Interviewer: What is the target, and where does the binder sit?

Designer: It is a single-stranded DNA-binding protein from the Chryseobacterium group. The site combines a helix, neighboring strands and residues near both chain ends. Every structure here is modeled, and every binding outcome is a prediction drawn from it, not a measurement.

Interviewer: The target sequence is: MSLRNKVTLIGHTGKEVEIFNYENGNKQATVSIATNDYYTKANGEKVEETQWHNLVAYGKTAEVMEKYMPKGKEIAIEGKLTYRSYDDKDGVKRMITEIRVEELVLLGSK

The starting minibinder, 86 residues long, is: GLSEEEEEELRREAERLYEEINRKLDEKMRRIAESPDYSPEEKRSKLRMAQLMRRELDKEVRRMFREGRPVRDIVDYLEYQALLLS

Structure prediction before any mutation:
């Protein structure tokens, strides 16, 4: 049941999609998406919060992202949170949170 | 440029793709609604995503017509939308 780990985001891409082609023919696409939240504090101050999310997709979804998602494209996605680690240039292990895209809807005219 | 006959064939192809996409979306929505494996909340979320796709398809096709975009652009857009459903 995918409900145990489900994320829904609507926002705009922050850069061109990055593509990695595996030797076995599989394709991976990565991109960041910005989401904006607005609220009013008790003192009346209006606040805008922008959050950045890392998206990763494979297969047909990656192909669509490569072809049809320029920088600034508005999209809606549904997917799941995943975590991976990597070693940075100094050998320090880092963790990155990624949302594996399971469904994608291209929004807007851009 | 394209002859009138070639442009009319592209218009018919766009219409066929649009109808195919909507048929596939209807089937997807029905399968979601009838699934014994989805909770009511998951059904609502998945149905919302499908409805977003239908709404965006209508909006973008209308926009491309209003802007005078070549019919080939509409066909290309619809082809990749169909890919997401396949």
């Amino acid at each position: 049941m995918s409900l145990r780990n489900k994320v829904t985001l609507i926002g705009h891409t922050g850069k061109e999609v990055e593509i990695f082609n595996y030797e076995n023919g599989n394709k991976q696409a990565t991109v960041s998406i910005a989401t904006n939240d607005y609220y009013t504090k008790a003192n009346g101050e209006k606040v805008e919060e922008t959050q950045w999310h890392n998206l990763v997709a494979y297969g047909k979804t990656a192909e669509v992202m490569e072809k049809y998602m320029p920088k600034g494209k508005e999209i809606a996605i549904e997917g799941k949170l995943t975590y991976r680690s990597y070693d940075d240039k100094d050998g320090v292990k880092r963790m990155i949170t990624e949302i594996r895209v399971e469904e994608l809807v291209l929004l807007g005219s851009k | 440029g394209l002859s009138e006959e070639e442009e009319e064939e592209l218009r018919r192809e766009a219409e066929r793709l649009y109808e195919e996409i909507n048929r596939k979306l209807d089937e997807k929505m029905r399968r979601i609604a009838e699934s014994p494996d989805y909770s009511p909340e998951e059904k609502r979320s998945k149905l919302r995503m499908a409805q977003l796709m239908r709404r965006e398809l209508d909006k973008e096709v209308r926009r491309m017509f209003r802007e005078g975009r070549p019919v080939r652009d509409i066909v290309d857009y619809l082809e990749y939308q169909a890919l997401l459903l396949s």

How do they meet?

Designer: The binder's second helix lays M49 and M53 on the target's strands, while its third sets Y80, L83 and L84 around target V64. Binder K28 and K46 form salt bridges with the strands' glutamates. This is the reference until a better design succeeds it, and only then are replacements carried forward.

Interviewer: Would the binder replacements R48I and M49I tighten or loosen the grip?

Designer: Loosen it, the prediction says. In the reference, M49 rests on target A76, I77 and E78, and R48 grazes target T8 and I10. The new design has no reliable pose, so its contacts are unknown. Branched isoleucine may fit the strands less well than flexible methionine.

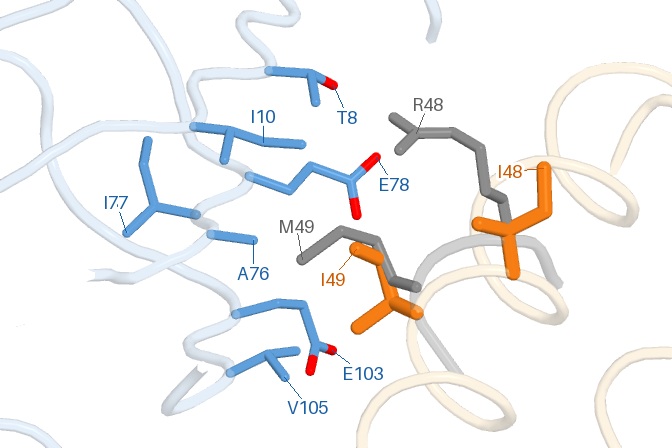
M49I and R48I beside target T8, I10, A76, I77 and E78, with old side chains gray, new ones orange and target residues blue. These views use one predicted model apiece and draw its polar contacts as dashes; only those that persist from model to model count as bonds in the text.

Interviewer: Suppose D76Q and Y80E are present. Is this a poorer binder?

Designer: Yes, it is predicted to be poorer, with no dependable placement. D76 only brushes target Y68, but Y80 lies against target V64, Y68 and L106. Trading its ring for a charge plausibly suits that greasy patch badly.

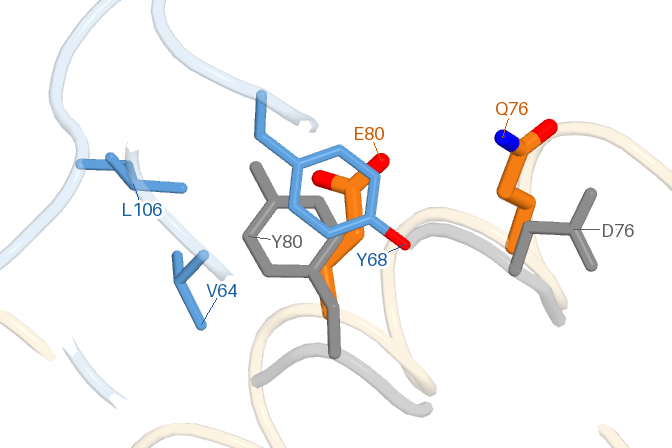
Y80E and D76Q near target V64, Y68 and L106.

Interviewer: Do M49E and K59L do anything to binding at all?

Designer: Yes, they weaken predicted binding and leave the pose uncertain. K59, on the second helix, has no lasting contact, so I suspect M49E, which would put an acid beside target A76 and the acidic E78.

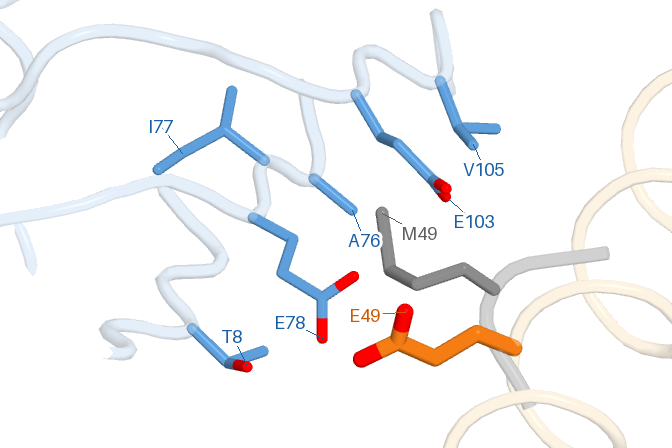
M49E laid onto the reference pose, near target A76, I77 and E78.

Interviewer: Say whether Y38N with L84E hurts or helps.

Designer: It hurts in the model, and no clear pose emerges. Loop residue Y38 skims target M1, while L84 nestles against target V64 and L104. Burying a charge between those nonpolar side chains is probably costly.

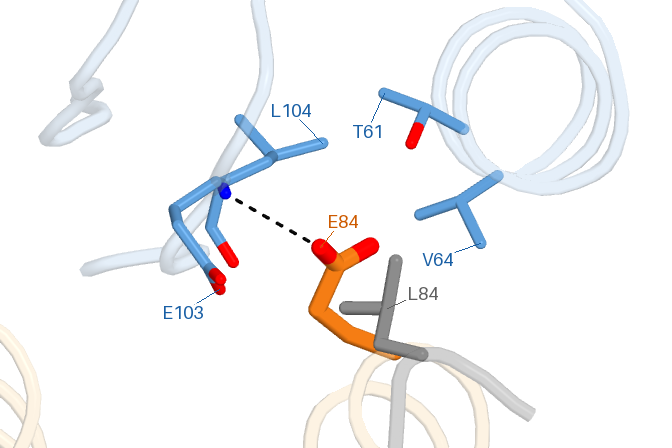
L84E near target T61, V64 and L104.

Interviewer: Would S45D and L84Y make the binder better?

Designer: Probably not; it is predicted worse, without a trustworthy pose. S45 on the second helix hydrogen-bonds to target E78, which aspartate might repel. Tyrosine may also be too bulky for leucine's place by target V64 and L104.

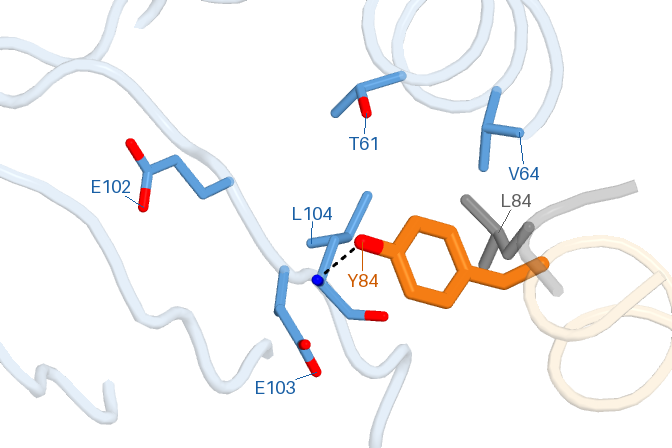
L84Y near target T61, V64 and L104.

Interviewer: Should E60W with L83Q be considered a gain-of-binding design?

Designer: No, it is expected to lose binding, and its placement is unresolved. Binder E60 lightly touches target G108 and S109, and L83 leans on target V64. Either added bulk near the target's tail or lost hydrophobic contact could be responsible.

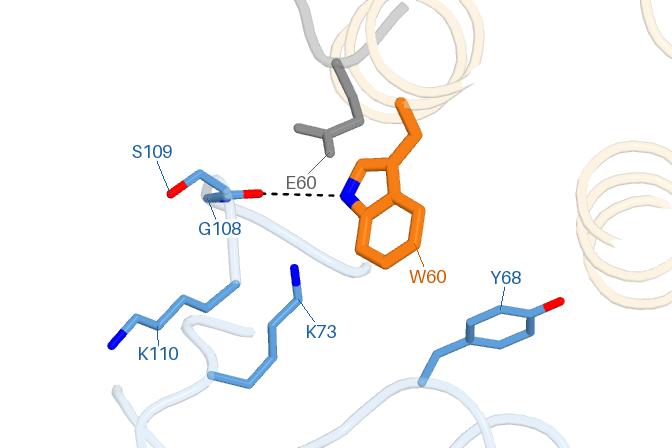
E60W near target G108, S109 and K110.

Interviewer: Would E60S and L84I tighten or loosen the grip?

Designer: Loosen it, by prediction, again without a firm pose. E60 is marginal to the interface, and isoleucine keeps position 84 hydrophobic, so leucine's exact shape may matter against target V64 and L104. The pairing leaves that unproven.

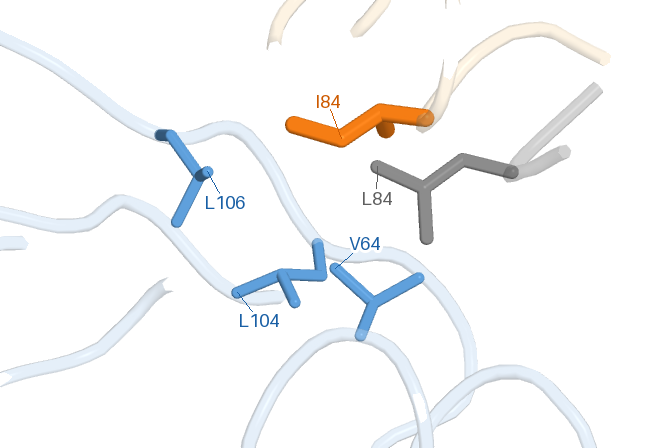
L84I near target V64, L104 and L106.

Interviewer: Suppose the binder has S45R and E67D. Does it become poorer?

Designer: No, it is predicted better and becomes the reference. The local contacts don't explain why: R45 gives up the hydrogen bond to target E78 and sits near the like-charged target K6, while binder position 67 stays off the interface. Elsewhere, binder Y77 gains packing with target Y68, and Y80 with target E63, although M49 leaves target E78 and L83 leaves target V64.

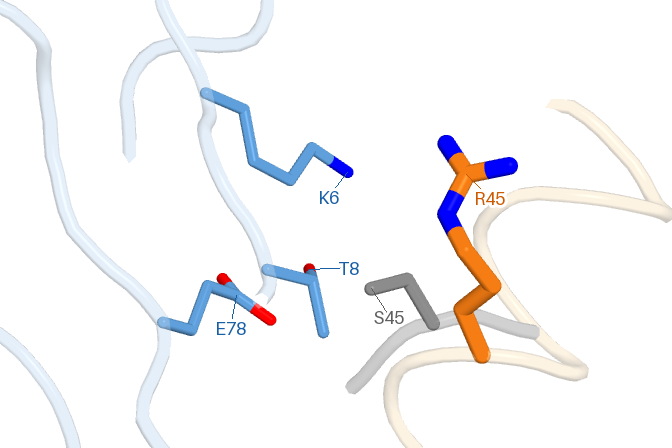
S45R near target K6, T8 and E78.

Interviewer: Do F65R and L83I affect binding at all?

Designer: Yes, they weaken it in the model. Binder position 65 has no steady contact either way. Residue 83 moves from target K60 and E63 to V64, while Y77 loses its hold on target Y68, and Y80 on target E63. The third helix may be seated less well.

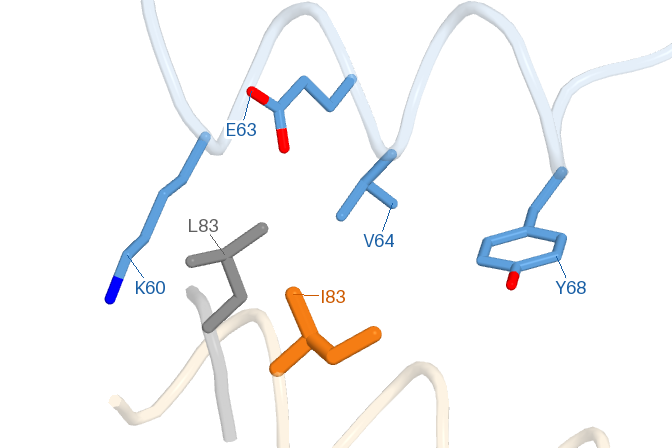
L83I near target K60, E63 and V64.

Interviewer: Does K28T with Y80V hurt or help?

Designer: It hurts predicted binding. The first helix loses its salt bridge to target E103. Valine keeps target V64 and Y68 but, unlike tyrosine, misses E63 and K67. The pose also shifts, breaking binder K46's bridge to target E78. Both new side chains may simply be too short.

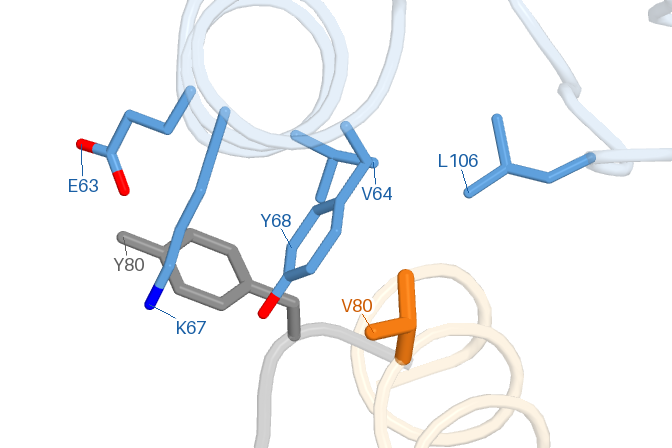
Y80V near target E63, V64, K67 and Y68.

Interviewer: Would K46D and M49I improve the binder?

Designer: Probably not; the prediction is far worse, with no credible pose. Aspartate would turn K46's attraction to target E78 into repulsion, and isoleucine may disturb M49's fit on target A76 and I77.

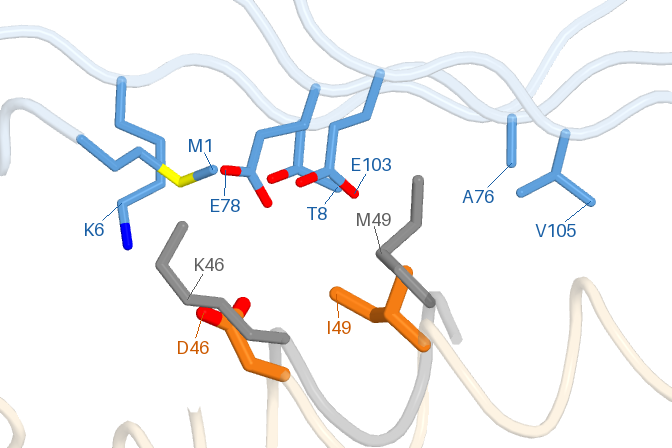
M49I and K46D laid onto the reference pose, near target K6, A76 and E78.

Interviewer: Does K28W with E42A count as a gain of binding?

Designer: No, it is a large predicted loss, and the pose is unsettled. Tryptophan cannot reproduce K28's salt bridge with target E103, and alanine likely falls short of target L3, which E42 reaches from the second helix.

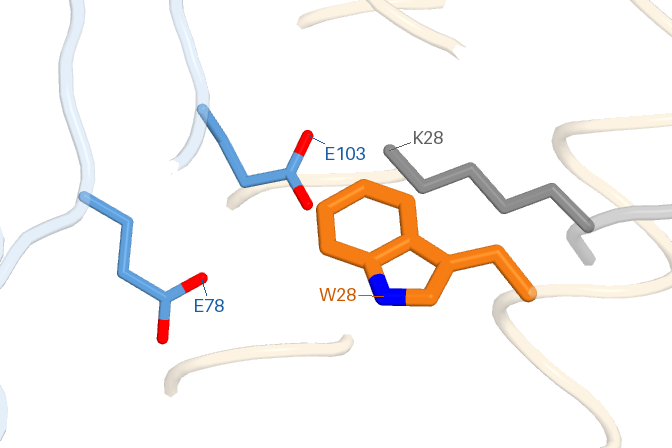
K28W near target E78 and E103.

Interviewer: Would M49T and D76L tighten or loosen the hold?

Designer: Loosen it, in the model, leaving no reliable pose. D76 scarcely meets target Y68, so the likelier cause is short, branched threonine failing to cover target A76 and I77 as methionine does.

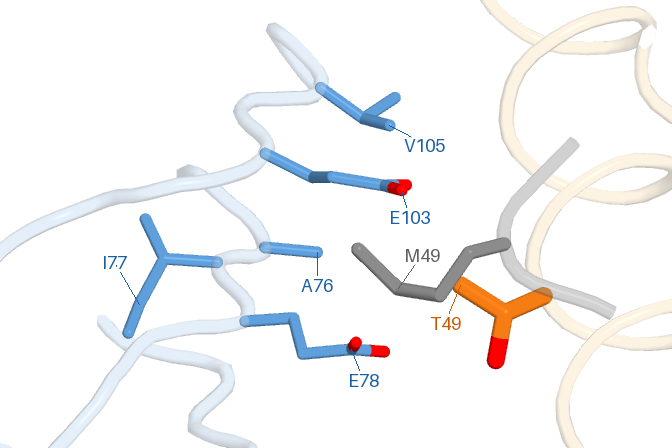
M49T laid onto the reference pose, near target A76, I77 and V105.

Interviewer: Suppose L52I and L84F are present. Is the binder poorer?

Designer: Yes, much poorer by prediction, with its placement in doubt. L52 on the second helix contacts target V105, and L84 contacts target V64 and L104. Both replacements stay hydrophobic, which suggests that shape matters at one or both sites.

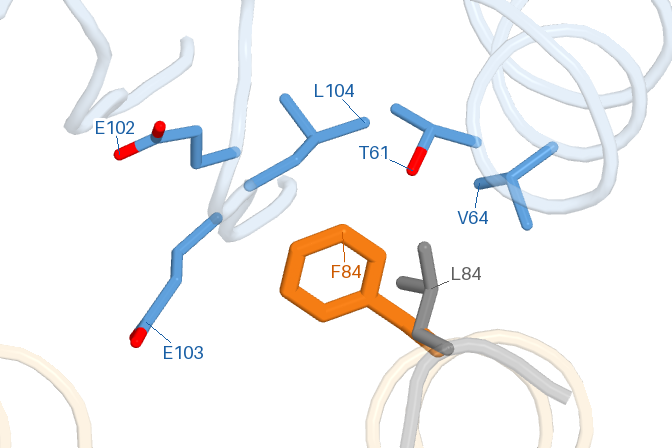
L84F near target T61, V64 and L104.

Interviewer: Do D37Y and R45E do anything to binding?

Designer: Yes, they sharply weaken predicted binding, and no convincing pose remains. Loop residue D37 has no steady contact. Glutamate at 45 ought to relieve repulsion with target K6, so that contact doesn't explain the loss. As with the earlier aspartate, nearby target E78 may disfavor an acid.

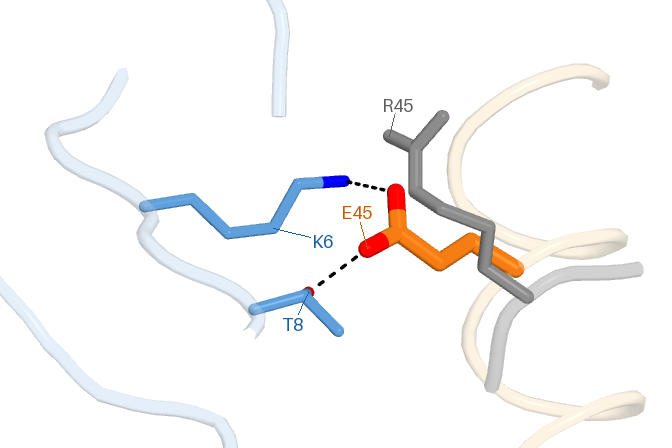
R45E near target K6 and T8.

Interviewer: Say whether M53N with V75A hurts or helps.

Designer: It helps in the model, and both replacements enter the reference. Asparagine still lies against target V105, which M49 now reaches too, perhaps because its neighbor is smaller. Position 75 on the third helix stays out of contact, though an indirect contribution is possible.

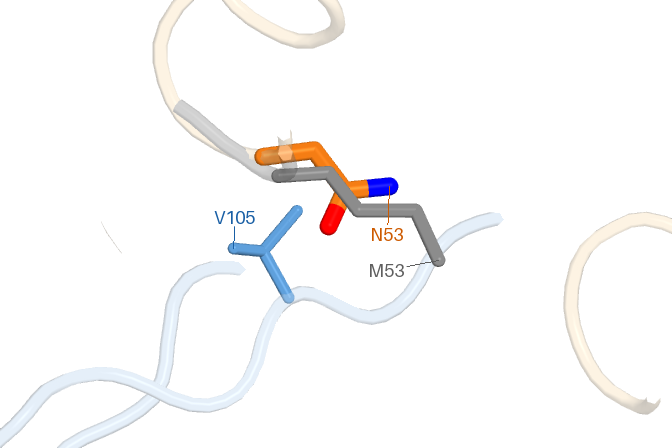
M53N beside target V105.

Interviewer: Would R48A and D76E make the binder better?

Designer: Probably, yes; predicted binding improves, and this becomes the reference. Where D76 only grazes target Y68, the longer E76 forms a salt bridge with target K67. That reach is a plausible cause, since position 48 has no steady contact before or after.

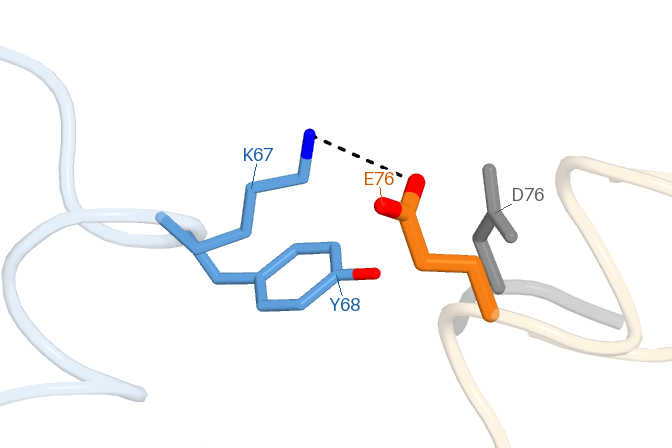
D76E near target K67 and Y68.

Interviewer: Should L52Y with E56I be considered a gain of binding?

Designer: No, the computed loss is large, with no secure pose. In the reference, both residues press on target L107, and E56 hydrogen-bonds to the backbone of target G108. Isoleucine's side chain cannot make that bond, and tyrosine may crowd the spot.

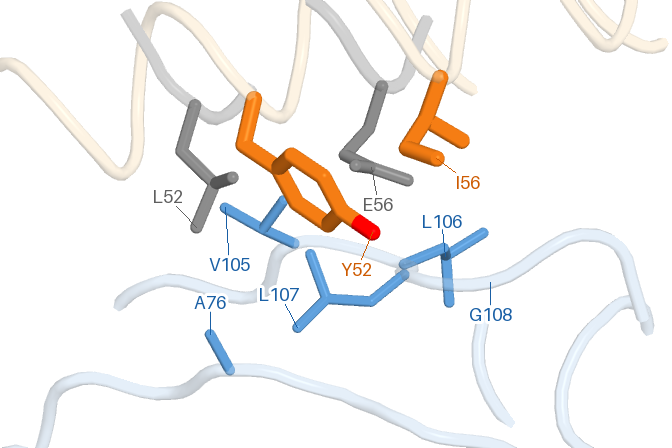
E56I and L52Y near target V105, L107 and G108.

Interviewer: Would R69D and Q81M tighten or loosen the grip?

Designer: Tighten it, the model predicts, and both are kept. Q81 on the third helix hardly reaches target L106, whereas methionine settles against it. L84 gains contact with target L104, though M49 loses target I77. Binder loop position 69 stays off the interface, so better hydrophobic packing is the likelier explanation.

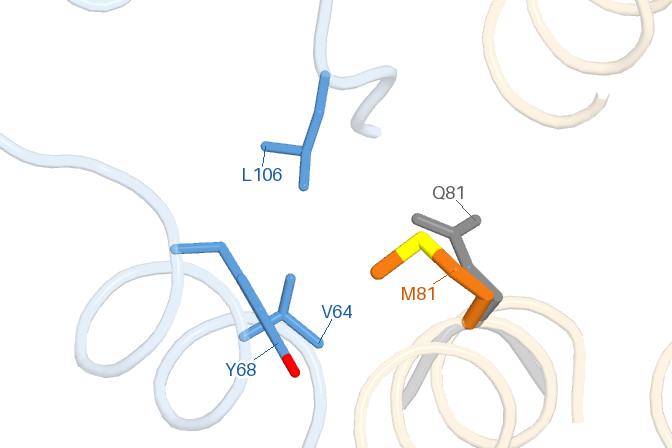
Q81M near target V64, Y68 and L106.

Interviewer: Which design is best overall?

Designer: The one carrying S45R, R48A, M53N, E67D, R69D, V75A, D76E and Q81M. It is predicted to bind far better than the start, with a confidently modeled interface.

Its sequence is: GLSEEEEEELRREAERLYEEINRKLDEKMRRIAESPDYSPEEKRRKLAMAQLNRRELDKEVRRMFRDGDPVRDIAEYLEYMALLLS

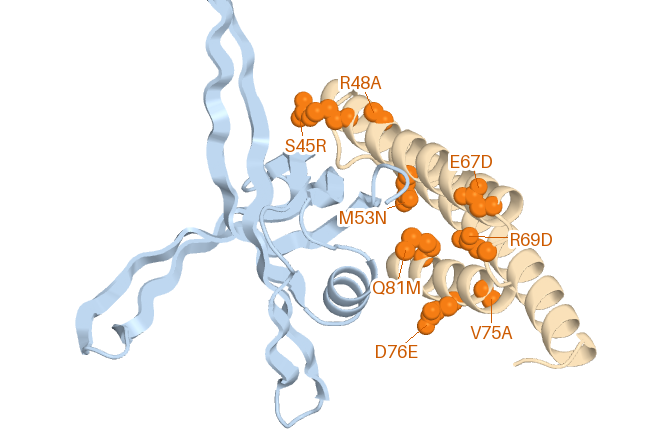
The whole final complex, with the target pale blue, the binder pale orange and side chains that differ from the start as orange spheres.

Interviewer: What does this target want from a binder?

Designer: The predictions favor closely fitted nonpolar contacts edged with polar ones. On the binder's second helix, that means flexible M49 on target A76 and V105, and L52 on target L107, with room for a smaller asparagine at 53. On the third, aromatic Y77 and Y80 cover the target's helix around Y68, M81 meets target L106, L83 meets target K60, and L84 fits against target V64 and L104.

Around these, they favor binder lysines at 28 and 46 facing target E103 and E78, and glutamates at 56 and 76 reaching the target's G108 backbone and K67. They disfavor designs with acids at binder positions 45, 46, 49, 80 or 84, and those that put isoleucine, valine, threonine or bulky rings in place of the fitted side chains. Because the replacements come in pairs, each single-position preference remains an inference.